Mutations at the interface between a nanobody and IscA

The starting design is a 117-residue nanobody modelled against IscA, an iron-binding protein of Fe-S cluster assembly from Micrococcales. Its three complementarity-determining regions (CDRs) sit on a target loop and the strands and helix nearby.

Target sequence: MLTVTDNAQAAVKGLTADQTLPESAGLRLSLADDPGKLEVAVVSQPQPTDQVVAGSDANVYVAEDCAEVLEDQTLDAGQTADGIGFSLVPQHAG

Starting design: QVQLQESGGGLVEAGGSLRLSCLGSGLLSSLLAVGWFRQAPGKEREFVASIRHVDGKTNYADSVKGRFTISRDNAKNTVYLQMSSLKPEDTAVYYCAGSWGFDWDVWGQGTQVTVSS

In silico complex, binder last:
């Protein structure tokens, strides 16, 4: 199952902090139109078939069509020139 | 961890064909996508083609559409770039790369393709 670092949990909480969003709001990972990319979006709730990432205080959702490829990955976040950026790091770095 | 090794580069006359191979040391299916990039001397590296594992979706740069085909062979753990109707402007070092979904994080060392007129 995808894991989420403390940095990424904080980033998701920041992105979903808008008072107009419901408590189920979270970050959703899904396949993008570009084959090499995942789409990252703030959503108000998961889709019925989404994986809800366990062990994350912030809501993180994974579309079923990309759940297997993310199974051994860790979602991290950090500051970039364009603001907060997300990244994936293998859970087993060797 | 996946490591990538390209092969199949060489010298070819304009109008000719060449097939590049990208062999993985681990399963290429552990990546979201495999792609090909190229870099001519003094130019920026540019995208050529990609293929996504889960559904086989492909993408091509406009400059190679209709001439190049990306494909894969699961039994051989290999991704191919079939290049046809080659032009001198296709001359470059070609790189195989892999993505988990946010960036192209895994790279081969490259193979030279030279197209003579």
């Amino acid at each position: 199952m995808l894991t989420v670092t403390d940095n990424a949990q904080a980033a998701v909480k920041g992105l979903t902090a808008d008072q107009t969003l419901p408590e189920s709001a979270g970050l959703r990972l899904s396949l993008a139109d570009d084959p090499g990319k995942l789409e990252v979006a703030v959503v108000s709730q998961p889709q019925p078939t989404d994986q809800v990432v366990a062990g994350s205080d912030a809501n993180v959702y994974v579309a079923e069509d990309c759940a297997e490829v993310l199974e051994d990955q860790t979602l991290d976040a950090g500051q970039t020139a364009d603001g907060i950026g997300f990244s994936l790091v293998p859970q087993h770095a060797g | 961890q996946v490591q990538l090794q390209e092969s199949g580069g060489g010298l070819v006359e304009a109008g000719g064909s060449l097939r590049l191979s990208c062999l993985g040391s681990g399963l290429l299916s552990s990546l979201l996508a495999v792609g090909w990039f190229r870099q001519a001397p003094g130019k920026e590296r540019e995208f050529v083609a990609s293929i996504r594992h889960v559904d086989g979706k492909t993408n091509y740069a406009d400059s190679v559409k209709g001439r190049f085909t990306i494909s894969r062979d699961n039994a051989k753990n290999t991704v191919y770039l079939q290049m046809s109707s080659l032009k001198p402007e296709d001359t470059a070092v070609y790189y195989c790369a892999g993505s988990w979904g946010f960036d192209w994080d895994v790279w081969g060392q490259g193979t030279q393709v030279t197209v003579s007129s």

Numbering is sequential along each chain and follows no antibody scheme. In CDR2, Arg52, Val54, Lys57 and Asn59 cover the target stretch from Leu31 to Pro35. Leu32 of CDR1 rests on target Lys37, Leu38 and Val69. In CDR3, Ser99 and Trp104 meet target Gly36, Gly101 pairs with the backbone of target Leu38, and Trp100 and Phe102 lie on the strands around target Leu88. All structures and binding effects here are computed estimates that await experimental confirmation. Each design is made from, and compared with, the current lead, initially the starting design.

N59T is likely, relative to the starting design, detrimental to binding. Both asparagine and threonine at this CDR2 position lie against target Pro35, so the contacts do not explain the loss. The mutation is dropped.

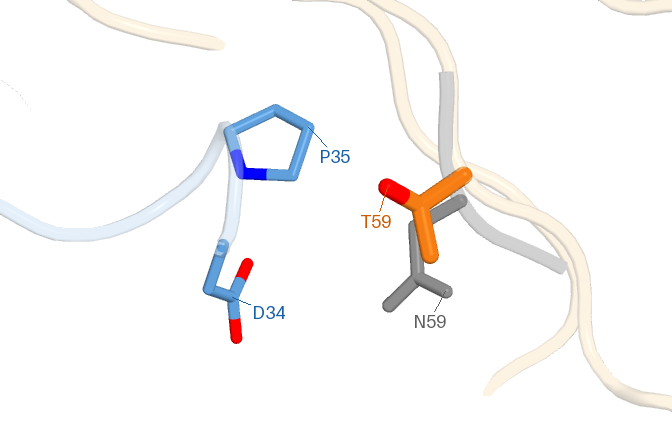
N59T beside target Asp34 and Pro35, with the old side chain gray, the new one orange and target residues blue. These views use one predicted model apiece and draw its polar contacts as dashes; the text goes by what most predictions agree on, which may be fewer bonds.

The next design carries S99R, and predicted affinity worsens sharply. Binder Ser99 sits against target Gly36 and hydrogen-bonds to its backbone, whereas the arginine variant cannot be placed reliably on the target. A long side chain probably has no room so close to the loop, and serine stays.

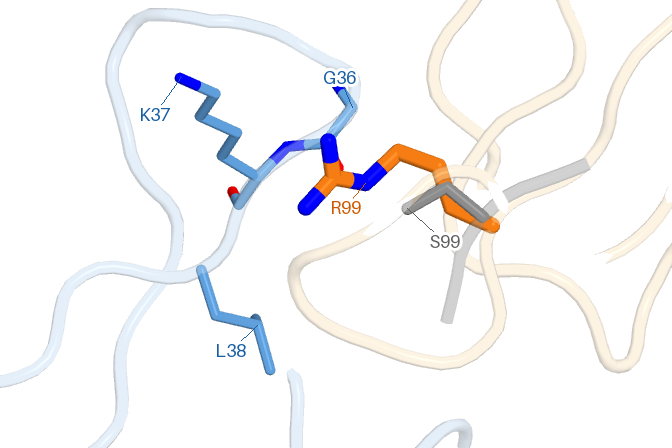
S99R laid onto the earlier design's pose, with target Gly36, Lys37 and Leu38.

Should the binder carry W100R, its affinity is expected to rise. Tryptophan at this CDR3 position covers target Gln73, Leu88 and Pro90, and arginine keeps Leu88 and Pro90 without adding a partner. Its aliphatic stem may supply enough packing while its charged tip tolerates solvent, although the contacts alone do not account for the gain. This design becomes the current lead.

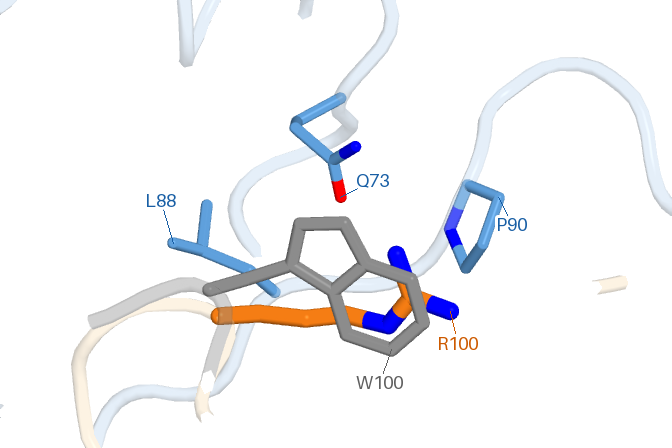
W100R with target Gln73, Leu88 and Pro90.

Together, S29Y, L32M and R52V are likely very detrimental to binding. In the lead, binder Ser29 grazes target Val69, binder Leu32 rests around target Leu38, and binder Arg52 lies along target Leu31 and Pro35 while hydrogen-bonding to the Ala32 backbone. The variant has no dependable binding geometry and is discarded, with no single mutation identifiable as the cause.

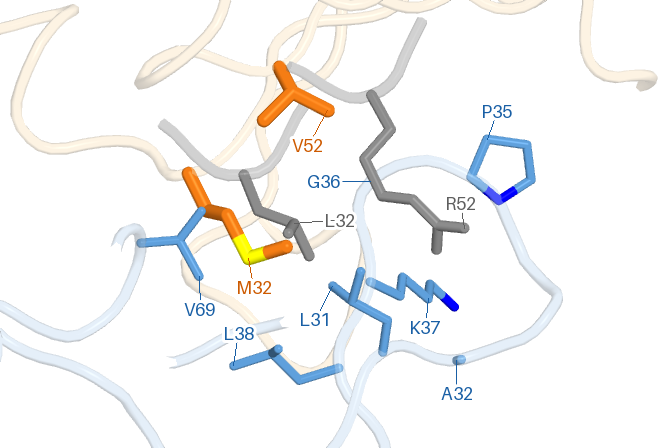
L32M and R52V with target Leu31, Ala32, Pro35, Leu38 and Val69.

With W104Y, predicted affinity is roughly maintained. The smaller ring in CDR3 only brushes target Gly36, where tryptophan packs against it, and binder Arg100 loses its contact with target Leu88. These losses appear to cost little, but with no clear gain the lead keeps Trp104.

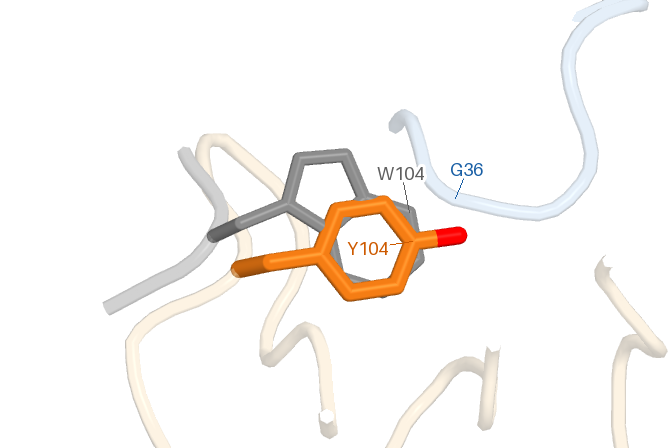
W104Y beside target Gly36.

If the binder carries S99N, its affinity is expected to fall steeply. No reliable complex emerges to replace the one in which serine bonds to the backbone of target Gly36. Asparagine can form hydrogen bonds and is much shorter than arginine, so its similar result suggests that even modest extra bulk is too much. Binder Ser99 is retained.

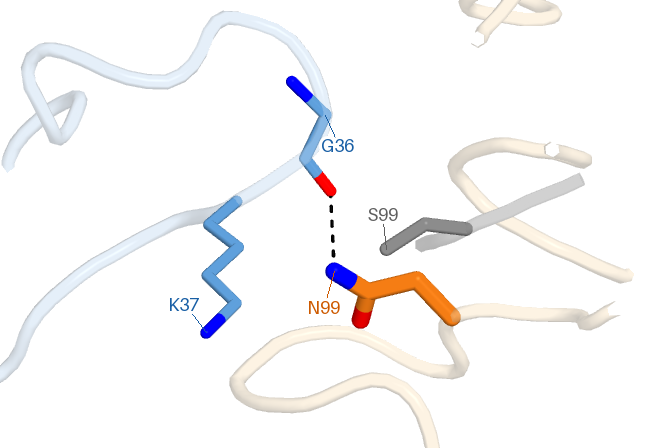
S99N with target Gly36 and Lys37.

S30W is likely detrimental to binding relative to the current lead. Serine at this CDR1 position skims target Val69 and Gln73, and tryptophan makes equally marginal contact with Asp72 and Gln73. The large ring apparently adds hydrophobic surface without finding anywhere to bury it, and it is not kept.

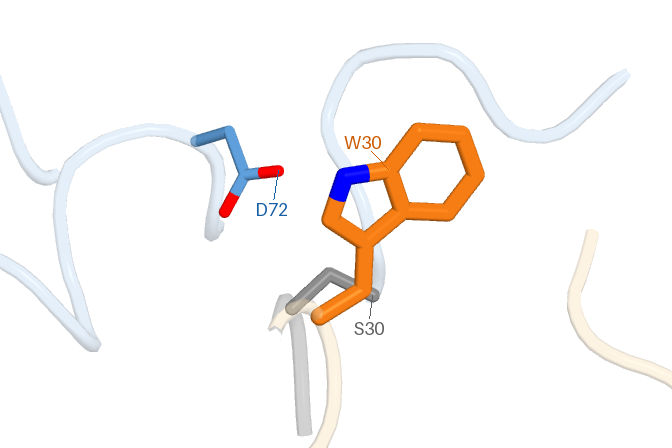
S30W beside target Asp72.

The next mutation is F102W, and computed affinity worsens greatly. Binder Phe102 sits on a largely hydrophobic patch formed by target Val40, Leu75, Phe86, Ser87 and Leu88. Tryptophan adds a hydrogen bond to the Phe86 backbone but loses Leu75, and binder Arg100 comes away from target Leu88 and Pro90. The larger ring seems to seat differently and disturb its neighbor, at a cost the new bond does not repay. Phenylalanine stays.

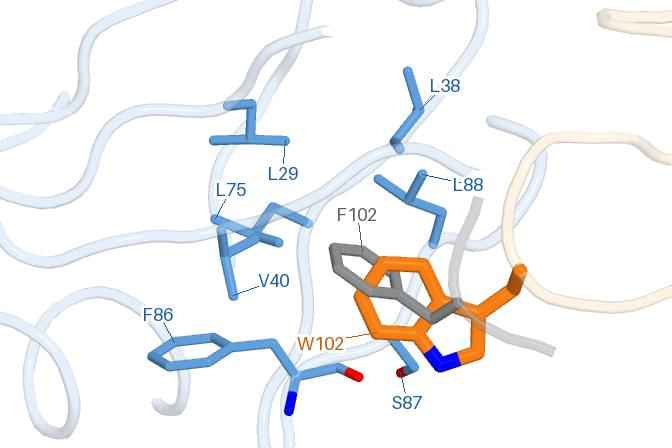
F102W among target Val40, Leu75, Phe86, Ser87 and Leu88.

Should the binder carry S29R, S30D and R52V, its affinity is predicted to drop sharply. The two CDR1 serines lie at the fringe of the interface near target Val69, while binder Arg52 is closely engaged with the target loop. The variant finds no convincing placement and is set aside. The recurrence of R52V casts suspicion on it, though the new charges may also contribute.

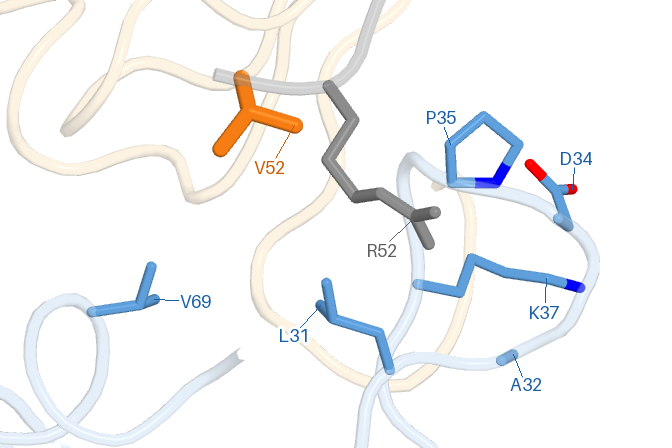
R52V with target Leu31, Ala32, Asp34 and Pro35.

G101S is likely highly detrimental to binding. Binder Gly101 forms a main-chain hydrogen bond with target Leu38, and with serine the position of the nanobody becomes uncertain. Glycine may be favored because it allows a close approach or a backbone conformation that other residues adopt poorly. It remains in the lead.

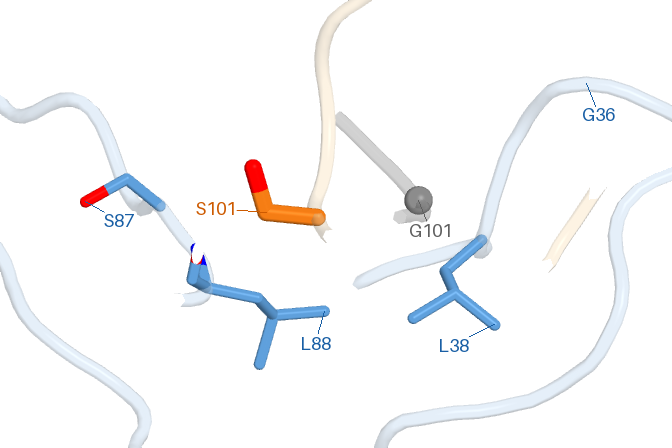
G101S laid onto the earlier design's pose, with target Gly36, Leu38, Ser87 and Leu88.

With G101Y, predicted affinity worsens severely. The backbone pairing of glycine with target Leu38 again gives way to a poorly defined complex, and the mutation is rejected. That a small side chain and a large one fare alike suggests the position is best served by having none.

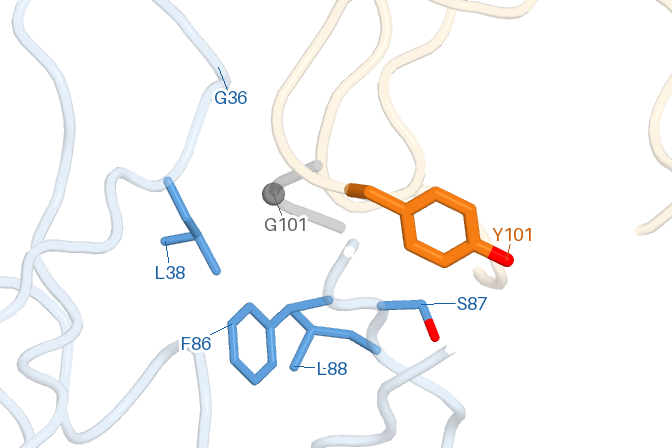
G101Y with target Gly36, Leu38, Phe86, Ser87 and Leu88.

If the binder carries A33Y, its affinity is expected to fall a long way. Alanine at this CDR1 position lightly touches target Pro35 and Gly36, and the tyrosine variant yields no trustworthy arrangement. The light contact may reflect a gap that holds a methyl group but not a ring. Alanine is kept.

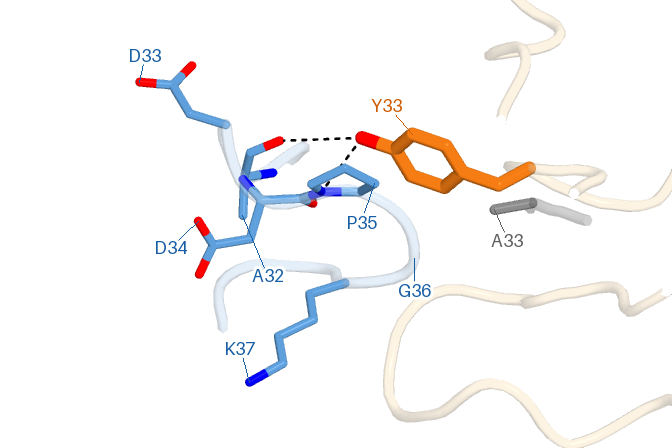
A33Y beside the target loop from Ala32 to Lys37.

R52K is likely, relative to the current lead, strongly detrimental to binding. Arginine lies on target Leu31 and Pro35 and bonds to the Ala32 backbone, whereas lysine leaves the complex unresolved. Since the charge is preserved, the flat guanidinium group, with its reach and hydrogen-bond donors, is probably what matters. Binder Arg52 stays, and its loss could by itself explain the results of both R52V designs.

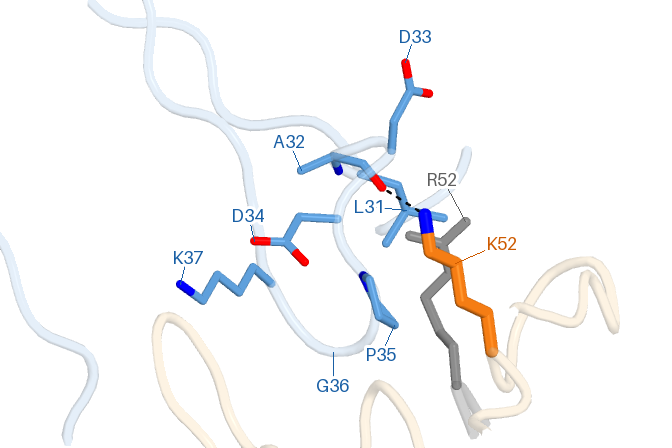
R52K with target residues Leu31 through Lys37.

The next design carries N59R, and predicted affinity improves. Asparagine contacts only target Pro35, while arginine keeps that contact and also reaches Asp34, packing against it and forming a salt bridge. A long cationic side chain plausibly suits this acidic part of the loop in a way that the short, neutral threonine cannot. The current lead now carries W100R and N59R.

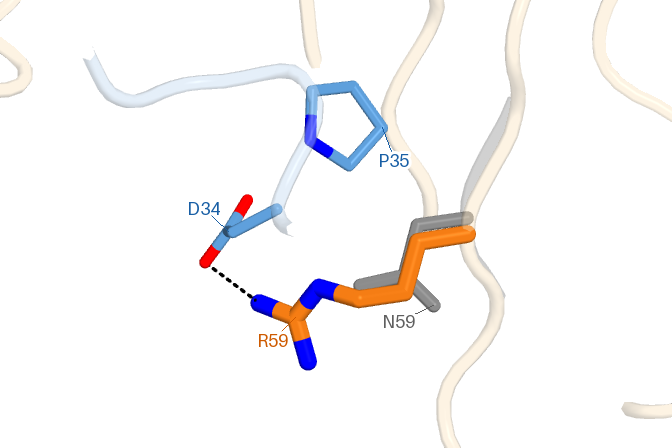
N59R with target Asp34 and Pro35.

Should the binder carry L32V, R52I and K57Y, its affinity is expected to fall markedly. In the lead, binder Leu32 rests on target Lys37 and Leu38, and binder Lys57 lies against target Pro35 while engaging Asp33 through a salt bridge and a backbone hydrogen bond. Replacing both along with binder Arg52 leaves no credible binding mode. Loss of the arginine may suffice, but the effects cannot be separated, and none of the mutations is kept.

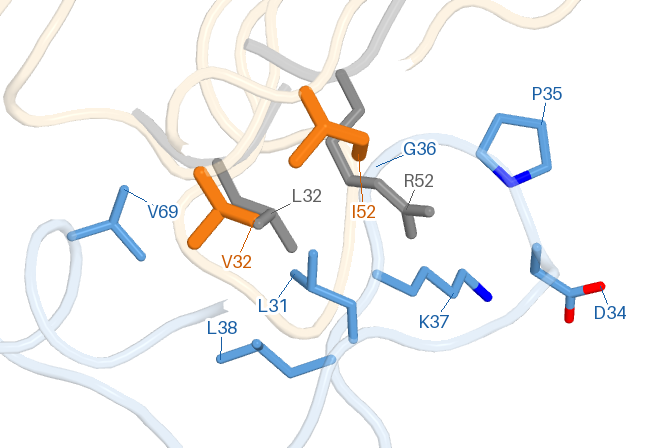
L32V and R52I with target Leu31, Pro35, Lys37, Leu38 and Val69.

The combination of S29L, R59L and G101Y is likely very detrimental to binding. Binder Leu29 makes no lasting contact, and binder Leu59 keeps target Pro35 but gives up the salt bridge to Asp34. Binder Tyr101 here retains the backbone bond to target Leu38, packs on Leu38, Val69, Leu70, Gln73 and Leu88, and hydrogen-bonds to Gln73. Meanwhile, binder Arg100 loses target Leu88 and Pro90, and binder Phe102 loses target Leu75. The tyrosine may gain its contacts by displacing its neighbors, although its share of the loss is not isolated. The lead is unchanged.

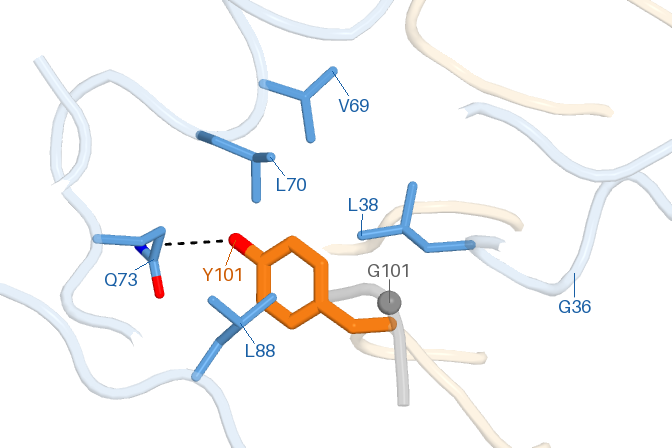
G101Y with target Leu38, Val69, Leu70, Gln73 and Leu88.

With L32M alone, computed affinity worsens. Methionine in CDR1 keeps target Lys37 and Leu38 and adds Gly36 and Val69, but binder Lys57 trades its hydrogen bond to the backbone of target Asp33 for simple packing. That exchange, or the cost of ordering a more flexible side chain, may outweigh the wider contact. Leucine is retained.

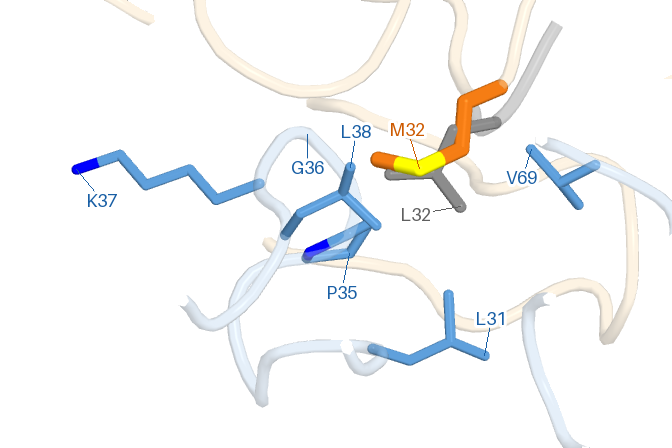
L32M with target Gly36, Lys37, Leu38 and Val69.

If the binder carries L31F, T58I and R100Y, its affinity is predicted to rise. Binder Phe31 in CDR1 and Ile58 in CDR2 only graze target Val69 and Pro35, respectively, as their predecessors do. Binder Tyr100 keeps target Leu88 and Pro90 and regains Gln73, while binder Arg59 no longer packs against target Asp34. A ring with a polar tip plausibly suits the mixed surface around target Gln73, but the gain cannot be assigned to any one mutation. All three pass into the current lead.

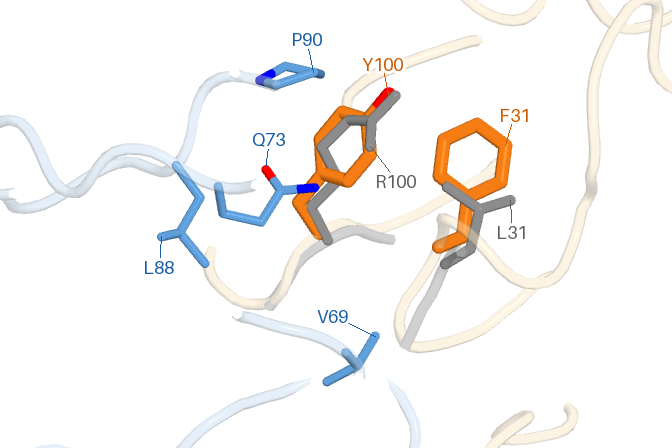
R100Y and L31F with target Val69, Gln73, Leu88 and Pro90.

Together, F31W, R52A and V54Y are likely highly detrimental to binding. They enlarge the binder residue near target Val69, remove the arginine that bonds to target Ala32, and put a bulky ring where valine meets target Leu31. The variant has no well-defined placement and is dropped. This agrees with every other replacement of binder Arg52, without showing that the accompanying mutations are harmless.

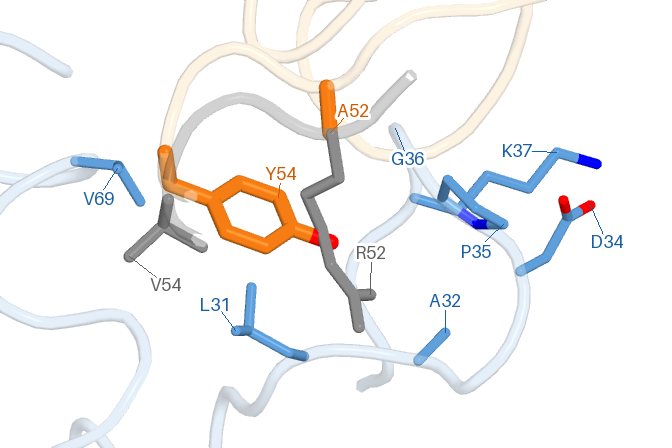
V54Y and R52A with target Leu31, Ala32, Asp34 and Pro35.

The best design overall carries L31F, T58I, N59R and W100Y relative to the start. It is predicted to bind far better than the starting design, and its interface is modelled with confidence.

Final design: QVQLQESGGGLVEAGGSLRLSCLGSGLLSSFLAVGWFRQAPGKEREFVASIRHVDGKIRYADSVKGRFTISRDNAKNTVYLQMSSLKPEDTAVYYCAGSYGFDWDVWGQGTQVTVSS

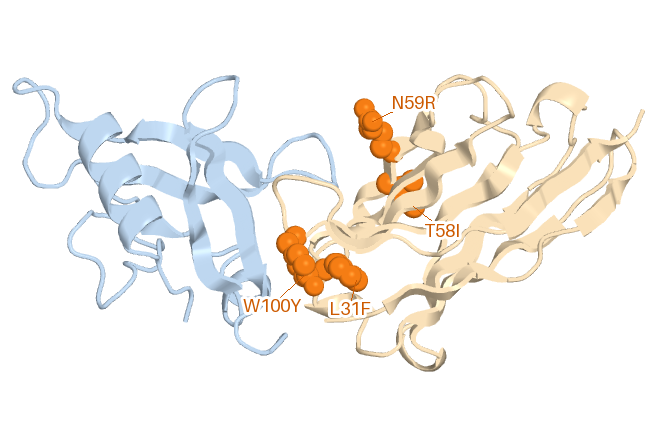
The whole final complex, with the target pale blue, the binder pale orange and side chains that differ from the start as orange spheres.

Against this target, the predictions favor a binder that hydrogen-bonds to the target backbone from Ala32 to Leu38 and covers the adjoining hydrophobic strands. The positions that appear to carry the interface are binder Arg52 against target Leu31, Ala32 and Pro35, a small Ser99 against target Gly36, Gly101 paired with target Leu38, and Phe102 on the patch around target Val40, Leu75 and Phe86. Alanine is preferred to tyrosine at binder position 33, and leucine to methionine at 32. Binder Val54 and Lys57 supply hydrophobic packing and a salt bridge, respectively, though neither is tested alone.

The predicted room for improvement lies around this core. Binder position 59 favors arginine near the acidic loop, although its salt bridge to target Asp34 is absent from the final model. Position 100 accepts arginine or tyrosine over target Leu88 and Pro90, with tyrosine present in the best combination, and position 104 tolerates either tryptophan or tyrosine. The predictions disfavor replacing binder Arg52, even with lysine, and adding bulk at binder positions 30, 33, 99, 101 or 102. They also disfavor new contacts that come at the expense of those made by neighboring residues.